Q: The target is a UBP-type domain-containing protein: MSTTACTHLGSVDDAALPSATGCEDCLRAGGQWVHLRMCSSCGHVGCCDSSPNTHATAHHRSSGHPLVRSYEPGEEWYWCYPDGVGFHRPGAPAAPSHP

The starting nanobody, numbered sequentially along its chain, is: QVQLVESGGALVQPGGSLRLSCAASGFTFSHYDMRWYRQAPGKEREWVAAIASRGGRTTYEDSVKGRFTISRDDARNTVYLQMNSLKPEDTAVYYCAAEADLSYYYYVTRDDYDHWGQGTQVTVSS

All structures and binding outcomes here are computed, not measured. How does A50I, in CDR2, fare?

A: It is predicted to bind much more weakly. The binder's Ala50 only grazes the target's Val34 and Ser50, and with isoleucine the model finds no reliable placement for the nanobody. There may be too little room for a branched side chain. The starting design stays as the reference, the best so far, on which the next edit is made.

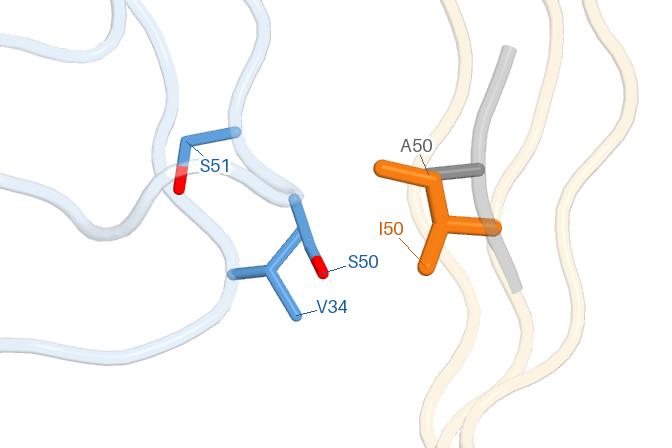
A50I is shown with the old side chain in gray, the new one in orange, and target residues Val34, Ser50 and Ser51 in blue. Here and below, any dashes link polar atoms that lie close in one sampled model; the description keeps to bonds found in a majority of the models.

Q: What about S103D, in CDR3?

A: Predicted binding is about the same, so the reference stands. Like serine, aspartate rests against the target's Glu75, now bringing two negative charges together. The backbone of binder Tyr106 also loses a hydrogen bond to target His88. Neither change appears costly.

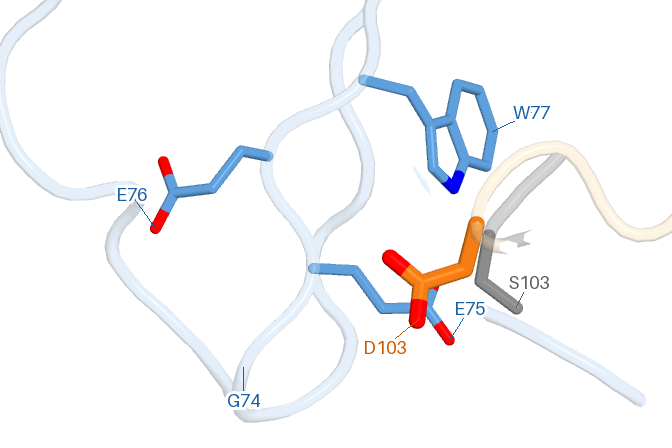
S103D is shown beside target residues Glu75, Glu76 and Trp77.

Q: And L102Y, next door?

A: By the model, this design is far less likely to bind, and it is dropped. Leu102 nestles against the target's Trp77 and Trp79, whereas tyrosine yields no trustworthy complex. Its longer, rigid, hydroxyl-tipped side chain probably fits that hydrophobic surface poorly.

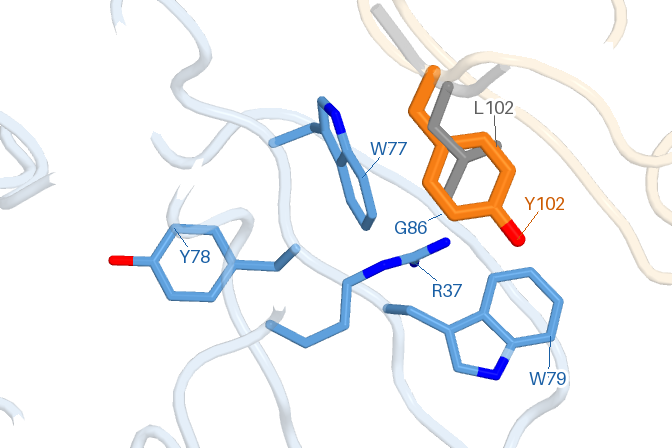
L102Y appears with target residues including Arg37, Trp77 and Trp79.

Q: What does R35T do in CDR1?

A: The design is predicted to bind more tightly and becomes the reference. Arg35 hydrogen-bonds to the backbone of target Asp49 and lies against Ser50, while threonine hardly reaches Ser50. Lost contacts don't explain a gain, but accommodating a long, charged side chain here may cost more than it returns.

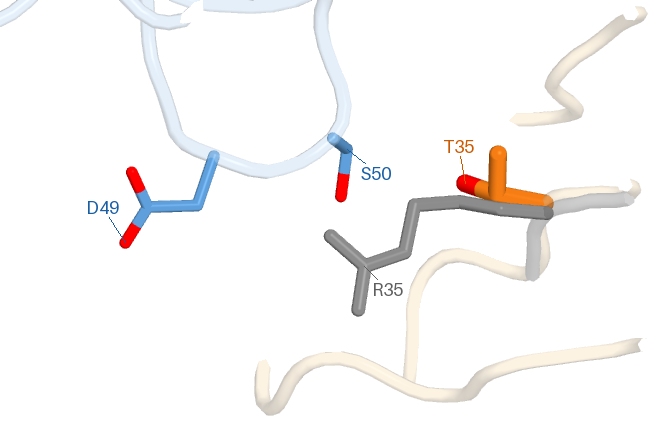
R35T is shown with target residues Asp49 and Ser50.

Q: With Thr35 in place, how does R57F in CDR2 turn out?

A: The model rates it more likely to bind, so it is carried forward. Arginine's hydrogen bonds to the backbone of target Trp33 and Val34 give way to a phenyl ring against Val34, a nonpolar pairing that plausibly helps. Elsewhere, binder Asp33 gains a hydrogen bond and packing with target Ser50, and binder Thr59 gains a hydrogen bond to target Gln32.

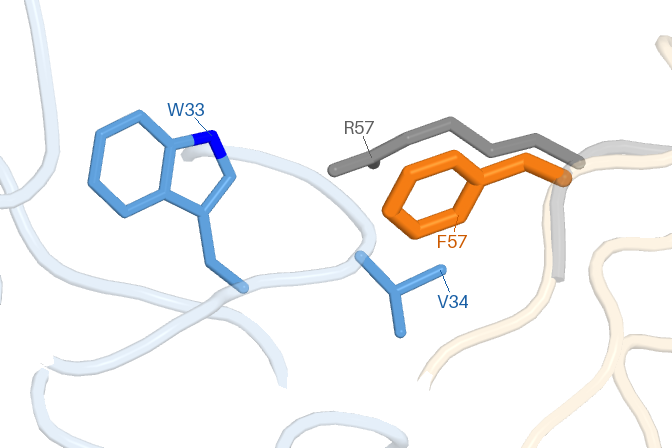
R57F is drawn next to target residues Trp33 and Val34.

Q: What happens with A52W, in the same loop?

A: It is predicted to bind more weakly and is not kept. Ala52 just brushes the target's Val34. Tryptophan presses against both Val34 and His35, but binder Phe57 loses its packing with that valine, and binder Asp33 lets go of target Ser50. The bulky ring seems to unsettle its neighbours.

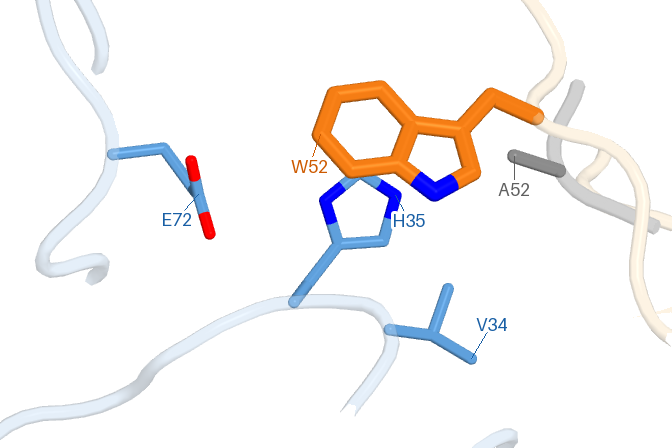
A52W appears with target residues Val34, His35 and Glu72.

Q: Back in CDR3, what comes of S103K?

A: The prediction hardly moves, and the reference stays. Lysine lies against the target's Glu75 as serine does, forming no salt bridge despite the opposite charges. Given the aspartate result, charge seems to matter little here.

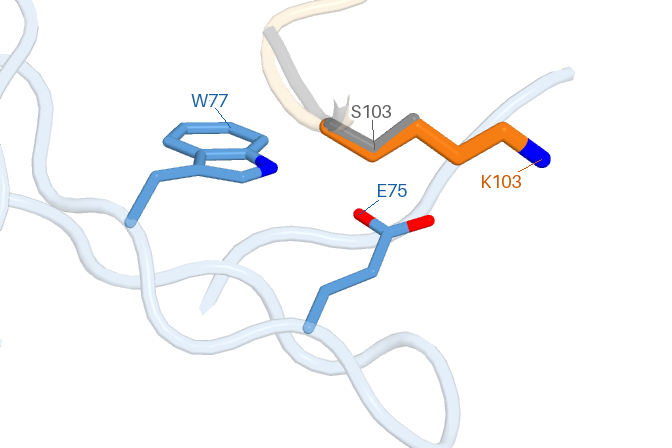
S103K is shown with target residues Glu75 and Trp77.

Q: How about T59N, in CDR2?

A: Binding is less likely, by the model, so the edit is set aside. Threonine's hydrogen bond to target Gln32 is replaced by packing against Gln32 and a hydrogen bond to the target's Trp33 backbone. Binder Tyr37 gains a hydrogen bond to the backbone of target Asp49, while binder Asp33 loses packing with target Ser50. This mixed exchange doesn't clearly explain the decline.

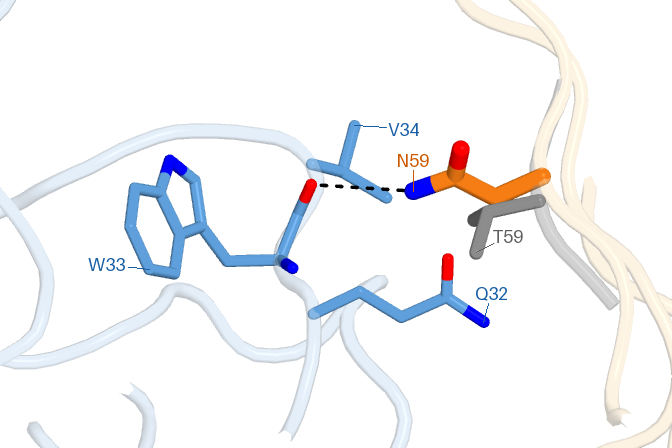
T59N is drawn with target residues Gln32, Trp33 and Val34.

Q: What is the effect of Y113E, in CDR3?

A: This design is predicted to bind far more weakly and is discarded. Tyr113 hydrogen-bonds to the target's Arg37 and Asp49 and leans on its Trp79. Glutamate keeps only the tryptophan contact, probably because it is shorter and cannot both donate and accept hydrogen bonds as a hydroxyl can. Binder Asp33 also loses packing with target Ser50, and binder Arg110 loses a hydrogen bond to the backbone of target Pro82.

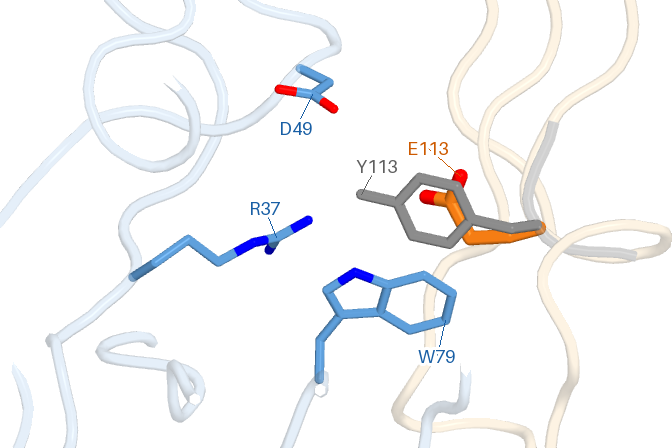
Y113E is shown with target residues Arg37, Asp49 and Trp79.

Q: And L102P?

A: The model makes it much less likely to bind, so leucine stays. In place of leucine's fit against target Trp77 and Trp79, there is no dependable bound arrangement to inspect. Proline has less reach and restricts the backbone. Together with the tyrosine result, this suggests that leucine's particular shape matters.

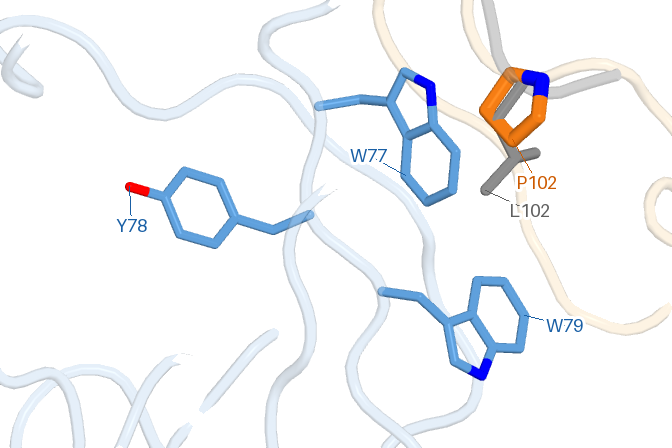
L102P appears beside target residues Trp77, Tyr78 and Trp79.

Q: Where does Y105R, also in CDR3, leave things?

A: It is predicted to bind more weakly, leaving the reference as it is. Both tyrosine and arginine only skim the target's His88. Binder Asp33 loses its contacts with target Ser50, and binder Val108 its packing with target Gly86. An indirect effect on the loop is possible, but the contacts leave the cause unclear.

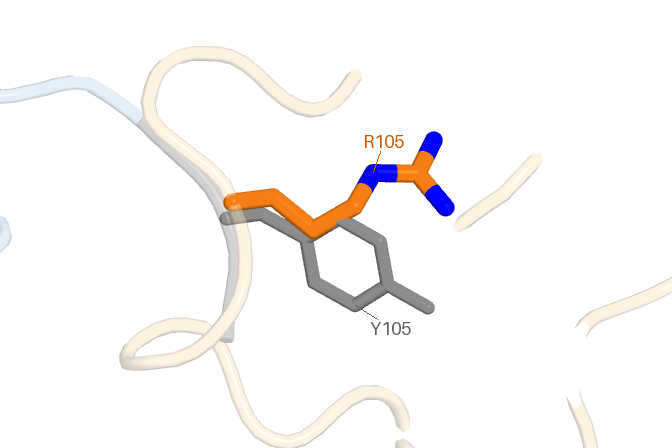
Y105R is shown with no target residue near enough to draw.

Q: What does T59G do in CDR2?

A: Tighter binding is predicted, and this design becomes the reference. Glycine gives up threonine's hydrogen bond and scarcely meets target Gln32, but the binder's framework residue Trp47 now settles against that glutamine. Removing the side chain may allow a fit that threonine and asparagine obstruct. Binder Asp33 loses its contacts with target Ser50 here too, so their loss is a doubtful explanation for the earlier setbacks.

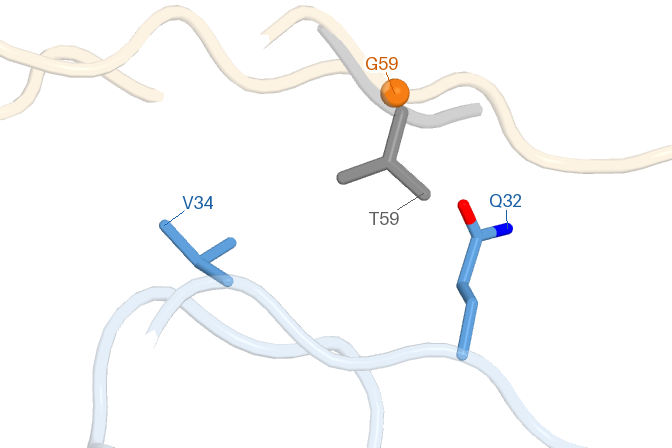
T59G is drawn with target residues Gln32 and Val34.

Q: How does Y106E, in CDR3, compare with that reference?

A: It is about as likely to bind, by the model, and is not adopted. Tyr106 lies against the target's His88 and hydrogen-bonds to it through the backbone. Glutamate makes only glancing contact with target Gly86, Phe87 and His88, and binder Val108 loses its packing with Gly86. These contacts apparently contribute little overall.

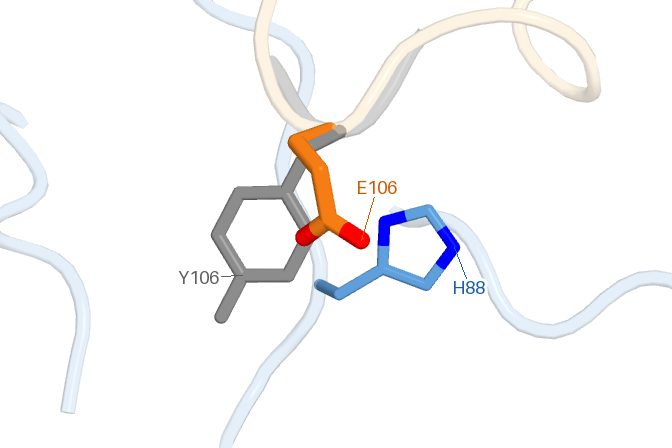
Y106E is shown beside target residue His88.

Q: What about S103P?

A: Much weaker binding is predicted, so serine remains. Proline keeps serine's contact with target Glu75 and adds one with Trp77, and binder Asp33 regains its hydrogen bond to target Ser50. None of that explains the drop. Since aspartate and lysine are tolerated, the likely problem is proline's constraint on the CDR3 backbone, right beside Leu102.

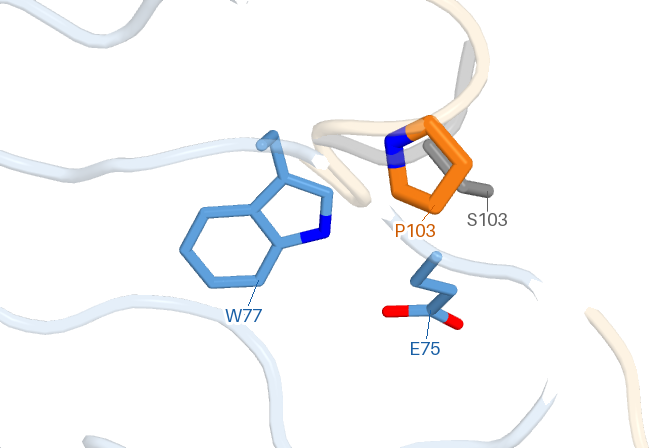
S103P appears with target residues Glu75 and Trp77.

Q: And Y106S?

A: Predicted binding is essentially unchanged, and the reference holds. Serine trades tyrosine's hydrogen bonds and packing with target His88 for faint contact with Gly86, Phe87 and His88, and binder Val108 again loses packing with target Gly86. Two quite different replacements now suggest that the ring is dispensable.

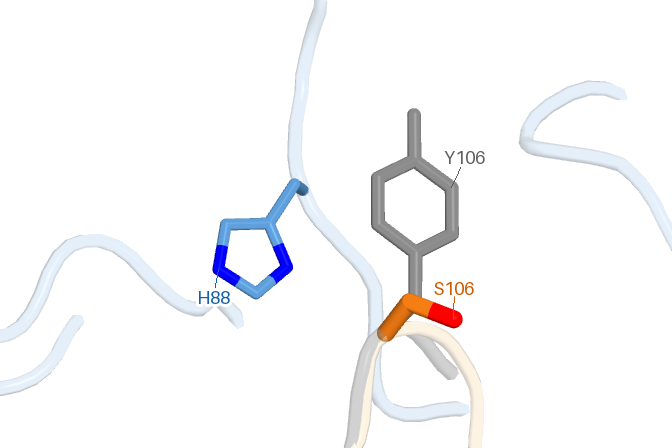
Y106S is drawn next to target residue His88.

Q: How does A52F fare in CDR2?

A: By the model, it is far less likely to bind, and it is rejected. Alanine lightly touches the target's Val34 and His35, and phenylalanine sits firmly against both. However, target Asp49 loses its packing with binder Glu99 and its hydrogen bond to binder Tyr113. As with tryptophan, added bulk seems to make local contact at the expense of the fit elsewhere.

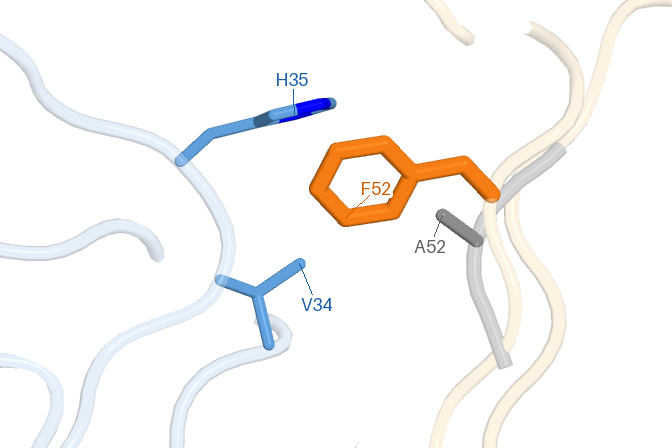
A52F is shown with target residues Val34 and His35.

Q: What follows from R110E, in CDR3?

A: It is predicted to bind about as tightly as the reference, which is retained. Arginine's hydrogen bonds to the backbone of target Tyr81 and Pro82 disappear, but glutamate keeps the packing and the backbone-to-backbone hydrogen bond with target Gly84. The main chain may be what counts here, which would explain why reversing the charge is tolerated.

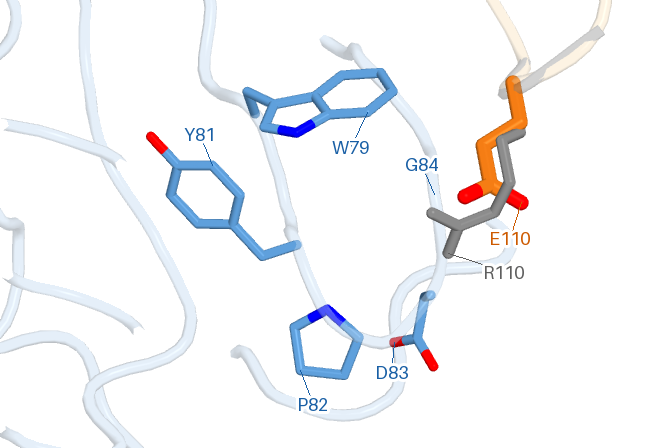
R110E appears with target residues including Tyr81, Pro82 and Gly84.

Q: Which design comes out best overall?

A: The one carrying R35T, R57F and T59G. It is predicted to bind much more tightly than the starting nanobody, and its interface is modelled with confidence.

Its sequence is: QVQLVESGGALVQPGGSLRLSCAASGFTFSHYDMTWYRQAPGKEREWVAAIASRGGFTGYEDSVKGRFTISRDDARNTVYLQMNSLKPEDTAVYYCAAEADLSYYYYVTRDDYDHWGQGTQVTVSS

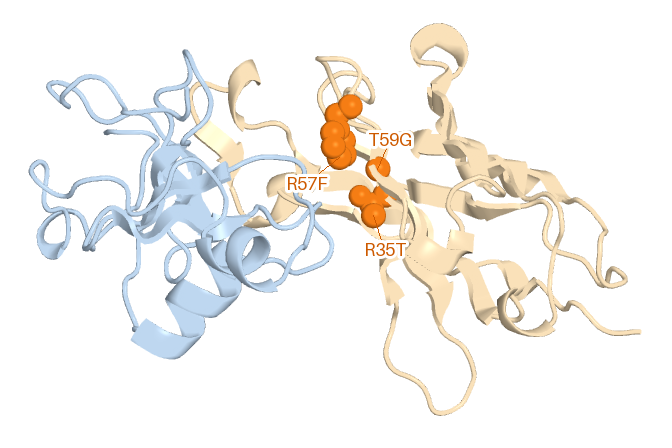
The whole final complex is shown with the target in pale blue, the binder in pale orange, and the side chains that differ from the start as orange spheres.

Q: So what does this target want from a binder?

A: The predictions favor a CDR3 anchored by two side chains: an aliphatic Leu102 against the target's Trp77 and Trp79, and a Tyr113 that meets Trp79 while hydrogen-bonding to the target's Arg37 and Asp49. In the other loops, they favor threonine over arginine at binder position 35, a nonpolar ring at 57 against target Val34, small residues at 50 and 52, and glycine at 59.

The modelled interface also has salt bridges from binder Glu99 to target Arg37 and from binder Arg54 to target Glu75, a hydrogen bond from binder Asp33 to target His35, packing by binder Trp47, and backbone pairing of binder Val108 with target Gly86. No edit tests those positions, so their importance is uncertain.

Binder positions 103, 106 and 110 accept changes of charge with no clear predicted gain or loss. The model disfavors bulk at 50 or 52, proline at 102 or 103, tyrosine at 102, asparagine at 59, arginine at 105 and glutamate at 113. Overall, the predictions favor keeping the CDR3 anchors and leaving room around CDR2 over simply adding contacts.